# Nanobody replacements against 4-oxalocrotonate tautomerase

Target, 4-oxalocrotonate tautomerase from Actinomycetes: MIVDCFAGRSVDAKRRLYREITERLEVLGIPADHVTVIVRDIPAASWGIRGGQAACDVDLGFTVDV

Starting nanobody: QVQLVESGGGLVQAGGSLRLSCTASGYISSNSVYAWYRQAPGKERELVAAIFWDGYTNYADSVKGRFTISRDNTKNTVSLQMDSLKPEDTAVYYCNALAFSHLYFGLEDFWGQGTQVTVSS

In silico complex, binder last:
Amino acid sequence: MIVDCFAGRSVDAKRRLYREITERLEVLGIPADHVTVIVRDIPAASWGIRGGQAACDVDLGFTVDV
Amino acid sequence: QVQLVESGGGLVQAGGSLRLSCTASGYISSNSVYAWYRQAPGKERELVAAIFWDGYTNYADSVKGRFTISRDNTKNTVSLQMDSLKPEDTAVYYCNALAFSHLYFGLEDFWGQGTQVTVSS
Repeated sequence: MIVDCFAGRSVDAKRRLYREITERLEVLGIPADHVTVIVRDIPAASWGIRGGQAACDVDLGFTVDV
Repeated sequence: QVQLVESGGGLVQAGGSLRLSCTASGYISSNSVYAWYRQAPGKERELVAAIFWDGYTNYADSVKGRFTISRDNTKNTVSLQMDSLKPEDTAVYYCNALAFSHLYFGLEDFWGQGTQVTVSS
């Protein structure tokens, strides 16, 4: 499972994400140890969104640090 | 916001077939999981089938070999082909999508309203 996210999330936030993914997918029929999760931290400047704007130039409506 | 809309339910004779369809009205990331659940009167909701972002599928034992789940990511659509239907398949069928949320930095569920499937003997 590949997750693209805005850079700035803490290791603890990522640990919670891995646990949540594993638990939820296990209920859907994939064993916990059969899923590899790869989180790709992508700087906001590297996201083209909302009709060709860089994400660093728009209000995303959430914080990414911590 | 994402809304899931089911279609294709109805009344069918035992041994017959139905195809359920579910379309997302908004964007769902390609690393999503679609599932079909069902709930018969007086019973708890149960997983029927799931299809993962890479095409991996899982089925409840009671439907293996009779039901086929499929997805079309270009249309944000998931389908459930139901063959060799039995009276015990009678239930409300719910579409579910499980997707990563940038807002929550976690998984988010989306649910359809449900569609009735009735199999007469």

The target site combined helical residues from Ala13 to Leu28, strand residues from Met1 to Phe6, and loop residues including Arg9, Ile30, Trp47 and Phe62. Numbering is sequential along each chain, with no antibody scheme.

All structures were predicted, and every effect reflects a computed assessment of the interface rather than a measurement. Each trial was compared with the template, the best design up to that point. Replaced residues are always the binder's.

## A35Y/L98E/H102W

A35Y/L98E/H102W was strongly disfavored by the calculation and could not be placed reliably. In the template, Ala35 grazed target Leu28, Leu98 lay against target Arg24, and His102 met target Phe6, Trp47 and Phe62. Crowding by the larger rings is one possible cause.

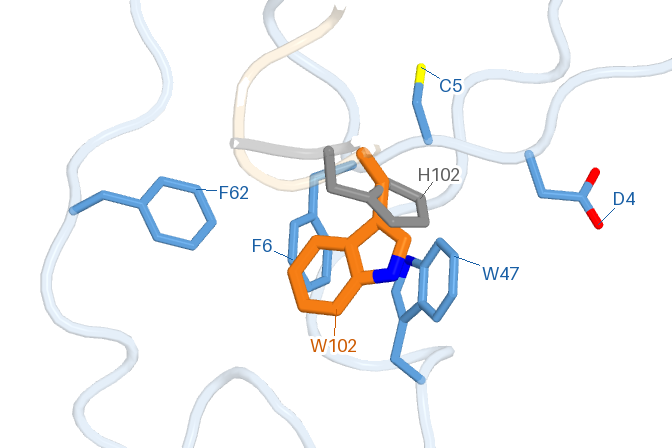
H102W near target Phe6, Trp47 and Phe62, with the old side chain gray, the new one orange and target residues blue. Each close-up shows one of several predicted models, with close polar atoms joined by dashes; the text goes by what most predictions agree on, which may be fewer bonds.

## H102F/F105T/L107Y

H102F/F105T/L107Y scored far below the template, with no dependable binding geometry. Phe105 in CDR3 had touched target Cys5, Arg9, Ala13, Lys14 and Leu17, a surface that threonine is probably too small to cover. Tyrosine might also have fitted poorly where Leu107 met target Glu20, Ile21 and Arg24.

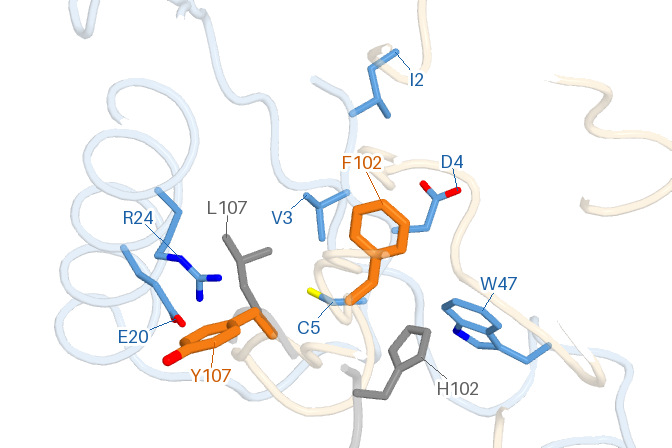
H102F and L107Y, laid onto the template's pose, with target Cys5, Glu20, Arg24 and Trp47.

## A50E/H102I/L103F

The calculation heavily disfavored A50E/H102I/L103F and left its placement uncertain. Ala50 in CDR2 had touched target Leu28, where burying a carboxylate could be costly. The other replacements altered side chains that had met target Phe62, so the cause was not isolated.

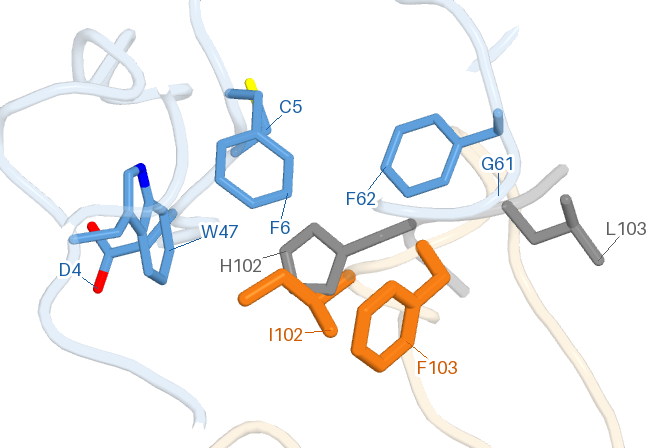
H102I and L103F near target Phe6, Trp47 and Phe62.

## F100I/L103M/F105W

F100I/L103M/F105W scored below the template and lacked a trustworthy pose. Phe100 had rested on target Val3 and Leu17, with Phe105 also reaching Leu17. All the new side chains were hydrophobic, suggesting that shape mattered too.

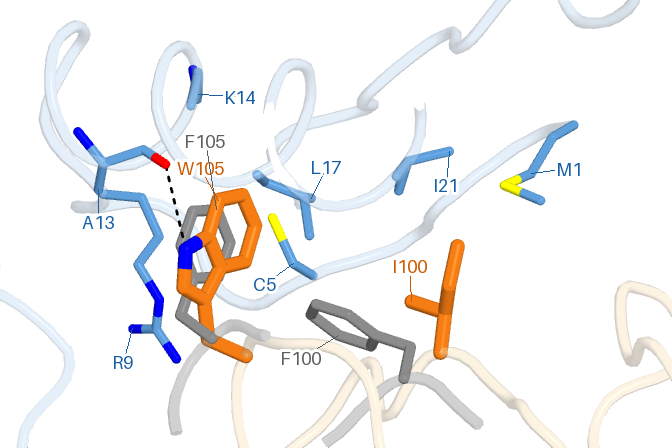
F105W and F100I near target Cys5, Arg9, Leu17 and Ile21.

## A50F/L98E/H102F

A50F/L98E/H102F fell far below the template, again without a reliable complex. Glu98 could in principle pair with target Arg24, but no such benefit emerged. Phe50 may have been too large for the space alanine occupied beside target Leu28.

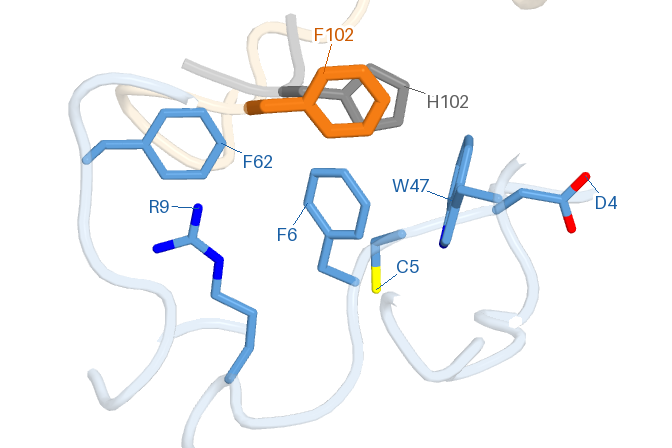
H102F near target Phe6, Arg9, Trp47 and Phe62.

## F100Y/H102P/Y104L

F100Y/H102P/Y104L was favored by the calculation and became the template. Tyr100 kept the contacts with target Val3 and Leu17 and added a hydrogen bond to the target's Asp4 backbone, plausibly through its hydroxyl.

Pro102 gave up target Phe6 and Phe62 but retained Trp47 and a backbone hydrogen bond to Arg9, while binder Leu103 picked up Phe6. Position 104 had no consistent contact before or after. The added hydrogen bond or a stiffer loop could explain the gain.

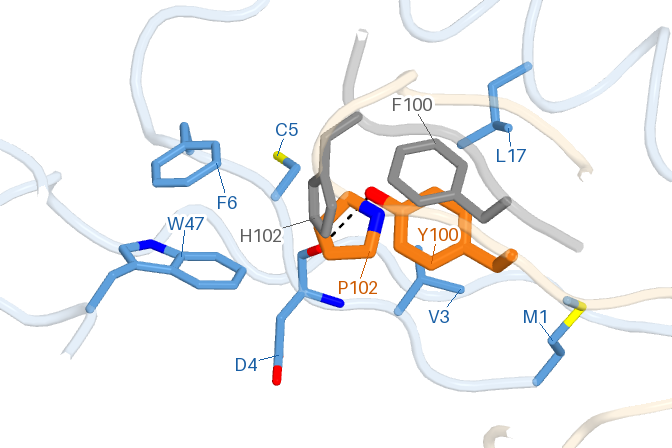
H102P and F100Y near target Val3, Asp4, Leu17 and Trp47.

## V33P/F105G/D109R

V33P/F105G/D109R was strongly disfavored, and its position on the target was unresolved. It removed the Phe105 ring, put proline at a contact with target Leu28, and reversed the charge of Asp109, which had formed a salt bridge with target Arg24. Any of these could have hurt.

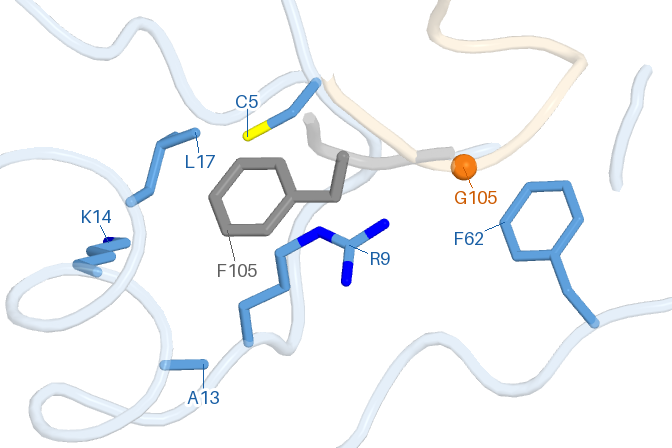
F105G near target Cys5, Arg9, Ala13, Lys14 and Leu17.

## N31F/S101N/P102Y

N31F/S101N/P102Y scored above the template and was carried forward. Phe31 in CDR1 still touched target Met1 but lacked asparagine's hydrogen bond to the target's Ile2 backbone. Tyr102 lay against target Phe6 and Trp47, displacing binder Leu103 from Phe6 and losing its position's backbone bond to Arg9.

Binder Phe105 additionally reached target Val39, while position 101 stayed clear of the interface. Better nonpolar packing may have outweighed the polar losses.

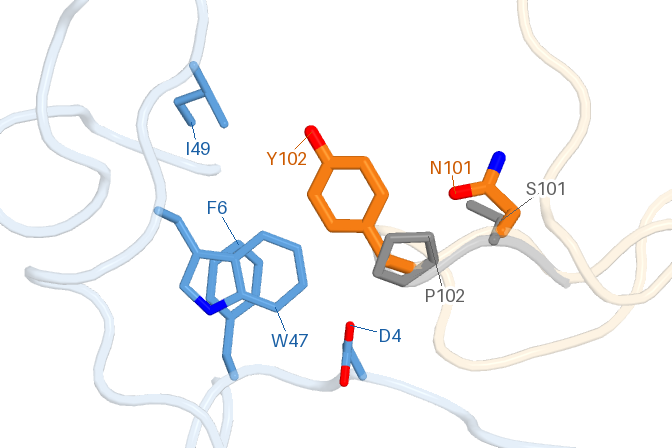
P102Y and S101N near target Phe6, Trp47 and Ile49.

## L103F/F105A/G106M

L103F/F105A/G106M scored far below the template. Phe103 added target Phe6 and Ile49 to its position's contact with Phe62, but Ala105 retained only target Arg9. Met106 merely brushed target Leu17, and binder Leu107 lost its backbone hydrogen bond to target Glu20. Uncovering the surface beneath Phe105 was the likeliest cost.

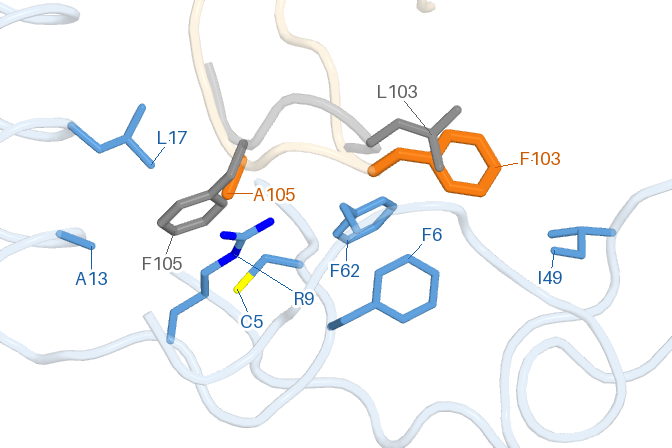
F105A and L103F near target Phe6, Arg9, Leu17 and Phe62.

## F52Y/L98Y/L107R

The calculation weighed heavily against F52Y/L98Y/L107R and found no convincing arrangement. Phe52 had nestled among target Leu25, Ile30, His34 and Val35, a mostly nonpolar setting for an added hydroxyl. Arg107 could have been repelled by target Arg24, which Leu107 and Leu98 had both touched.

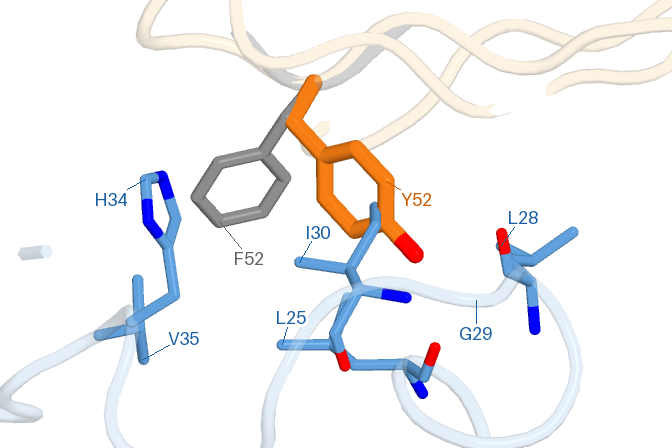
F52Y, laid onto the template's pose, with target Leu25, Ile30, His34 and Val35.

## F31L/A35L/Y56H

F31L/A35L/Y56H scored about level with the template and was not retained. Leu31 reached target Val3 as well as Met1, and Leu35 made fuller contact with target Leu28. However, His56 lost tyrosine's contacts with target Ile30, Pro31 and His34, and binder Asn58 lost its hydrogen bond to the Leu28 backbone. Gains and losses may have cancelled.

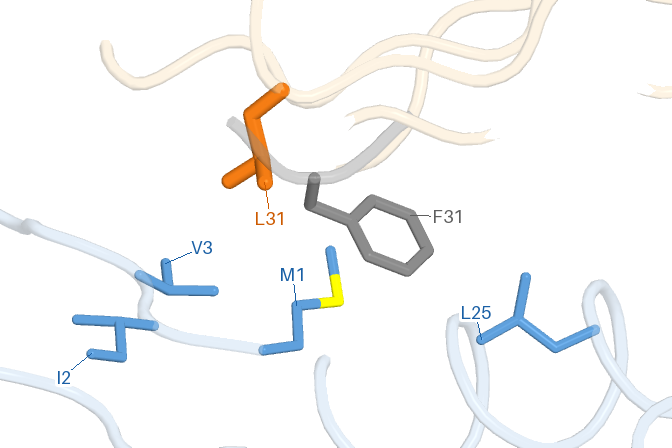
F31L near target Met1, Ile2 and Val3.

## F31W/A35W/Y100L

F31W/A35W/Y100L was sharply disfavored and yielded no credible pose. Leucine has no hydroxyl to reproduce Tyr100's bond to target Asp4. Tryptophan might also have overfilled position 35, beside target Leu28, where leucine had fitted.

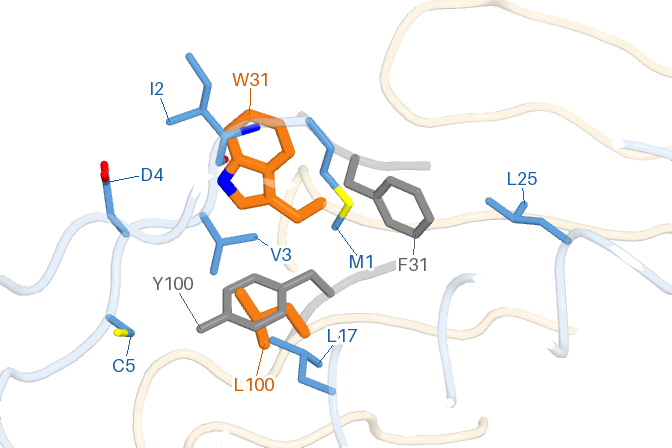
Y100L and F31W near target Met1, Val3, Asp4 and Leu17.

## Y56K/L98V/L107I

The calculation was essentially indifferent to Y56K/L98V/L107I, so the template stood. Val98 still met target Arg24. Ile107 lost that contact but kept target Ile21 and the backbone bond to Glu20, while binder Asn96 gained a hydrogen bond to Arg24. Lys56 made no lasting contact, again suggesting that Tyr56 was dispensable.

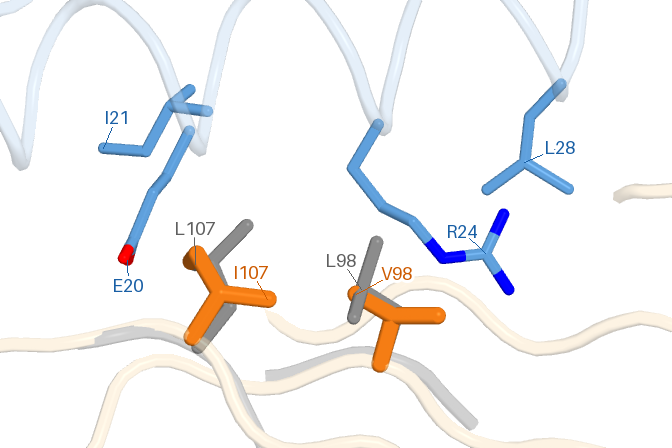
L107I and L98V near target Glu20, Ile21 and Arg24.

## S30F/F31V/F105N

S30F/F31V/F105N scored below the template. Phe30, like serine, did not engage the target, and Val31 lost target Met1. Asn105 held only target Arg9, and hydrogen bonds from binder Tyr100 to target Asp4 and binder Leu103 to Arg9 disappeared. A small polar side chain probably substituted poorly for the Phe105 ring.

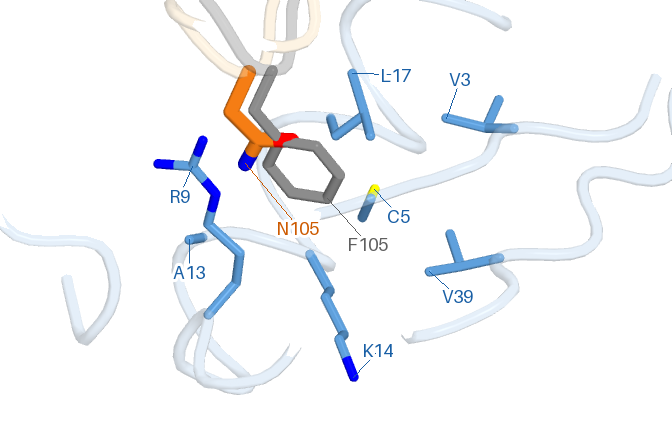
F105N near target Cys5, Arg9, Ala13, Lys14 and Leu17.

## D54N/Y102P/L103F

The calculation favored D54N/Y102P/L103F, which became the template. Pro102 regained the backbone bond to target Arg9 and kept Trp47, while Phe103 covered target Phe6, Ile49 and Phe62. Proline may have left room for the neighboring ring to span this hydrophobic patch.

The gain came despite Asn54 losing aspartate's hydrogen bond to target His34 and binder Phe31 leaving target Met1. L103F had also appeared in disfavored combinations, so those outcomes had not ruled it out.

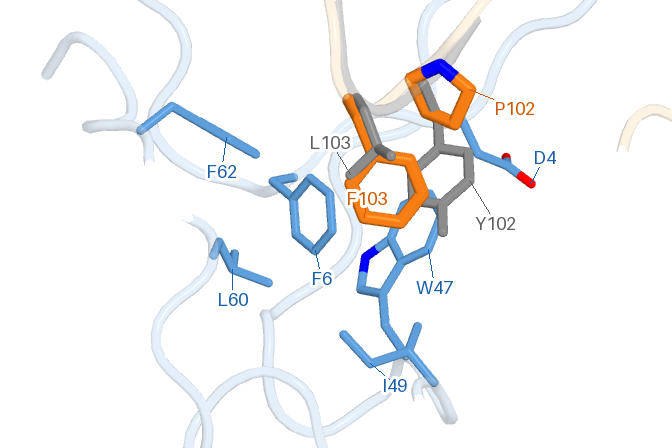
Y102P and L103F near target Phe6, Trp47, Ile49 and Phe62.

## F31N/P102H/F105L

F31N/P102H/F105L was disfavored by the calculation. Asn31 recovered target Met1 and the bond to the Ile2 backbone, and His102 added target Phe6. Leu105 kept most of phenylalanine's neighbors but lost target Lys14. Thinner packing there or a looser loop may have contributed, though the contacts alone did not explain the decline.

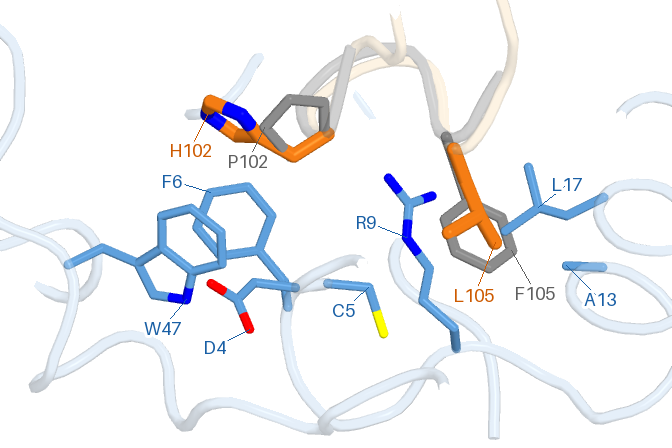
F105L and P102H near target Phe6, Arg9, Leu17 and Trp47.

## V33Y/L98Y/F105D

V33Y/L98Y/F105D scored far below the template. The binder shifted, with Tyr33 hydrogen-bonding to target Arg24 and Tyr98 remaining against it. Asp105 formed a salt bridge with target Arg9 and touched Phe62, but abandoned Cys5, Ala13, Lys14 and Leu17. Binder Tyr100 also lost its bond to target Asp4. The new polar pairings apparently could not compensate.

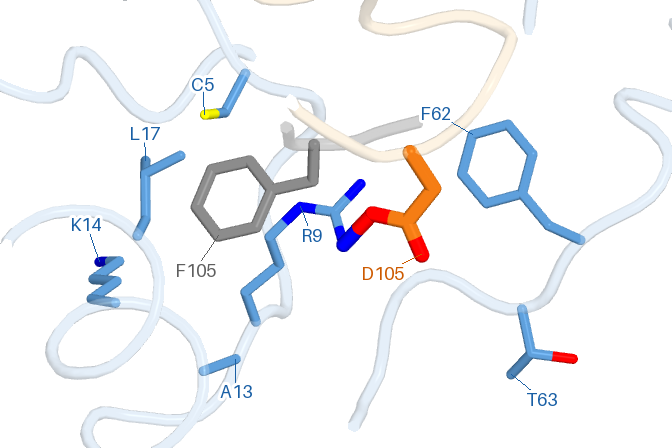
F105D near target Cys5, Arg9, Leu17 and Phe62.

## Y100F/P102F/G106R

Y100F/P102F/G106R was strongly disfavored. Phe100 kept target Val3 and Leu17 but lost the Asp4 hydrogen bond. Phe102 touched target Phe6 and Trp47, and the backbone bond to Arg9 passed to binder Phe103.

Arg106 only skimmed target Leu17 and Glu20, while binder Leu107 lost its bond to Glu20, as it had alongside G106M. Glycine may permit a loop conformation that supports this bond.

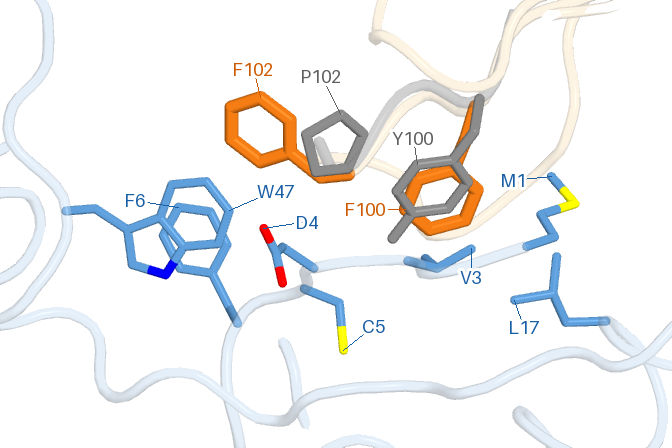
Y100F and P102F near target Val3, Asp4, Phe6 and Trp47.

## The resulting design and what the target favors

The best design came from the D54N/Y102P/L103F trial and carried N31F/D54N/F100Y/S101N/H102P/L103F/Y104L. It scored far above the starting nanobody, with a moderately confident predicted interface.

Final sequence: QVQLVESGGGLVQAGGSLRLSCTASGYISSFSVYAWYRQAPGKERELVAAIFWNGYTNYADSVKGRFTISRDNTKNTVSLQMDSLKPEDTAVYYCNALAYNPFLFGLEDFWGQGTQVTVSS

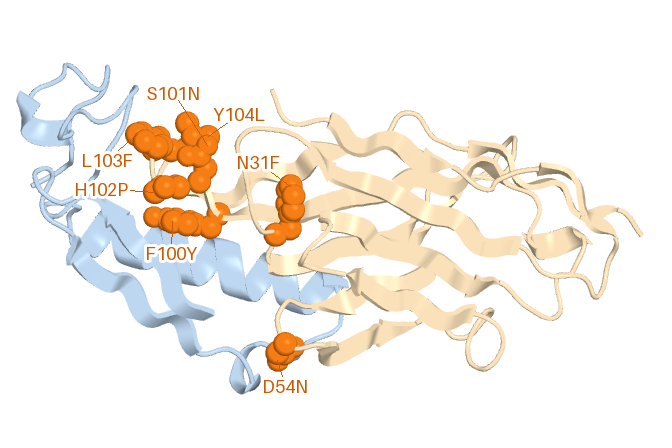
The whole final complex, with the target pale blue, the binder pale orange and side chains that differ from the start as orange spheres.

No replacement was tested alone, so these preferences are inferences. The predictions favored an interface carried mainly by CDR3. Phe105 covered target Cys5, Arg9, Ala13, Lys14 and Leu17, and every variant replacing it scored lower. Tyr100 combined packing against target Val3 and Leu17 with a bond to the Asp4 backbone. Pro102 and Phe103 together suited target Trp47, Phe6, Ile49 and Phe62.

Along the target's helix, the predictions favored Gly106, aliphatic side chains at binder positions 98 and 107, and Asp109 opposite target Arg24. Binder Val33, Leu47 and Phe52 supplied nonpolar cover for target Leu28, with Trp53 against target Met1 and Leu25. Binder positions 31 and 56 appeared more tolerant.

Choices to avoid, on these predictions, were small or polar residues at binder position 105, loss of the Tyr100 hydroxyl, large rings at 35 or 98, and positive charges at 107 or 109 near target Arg24.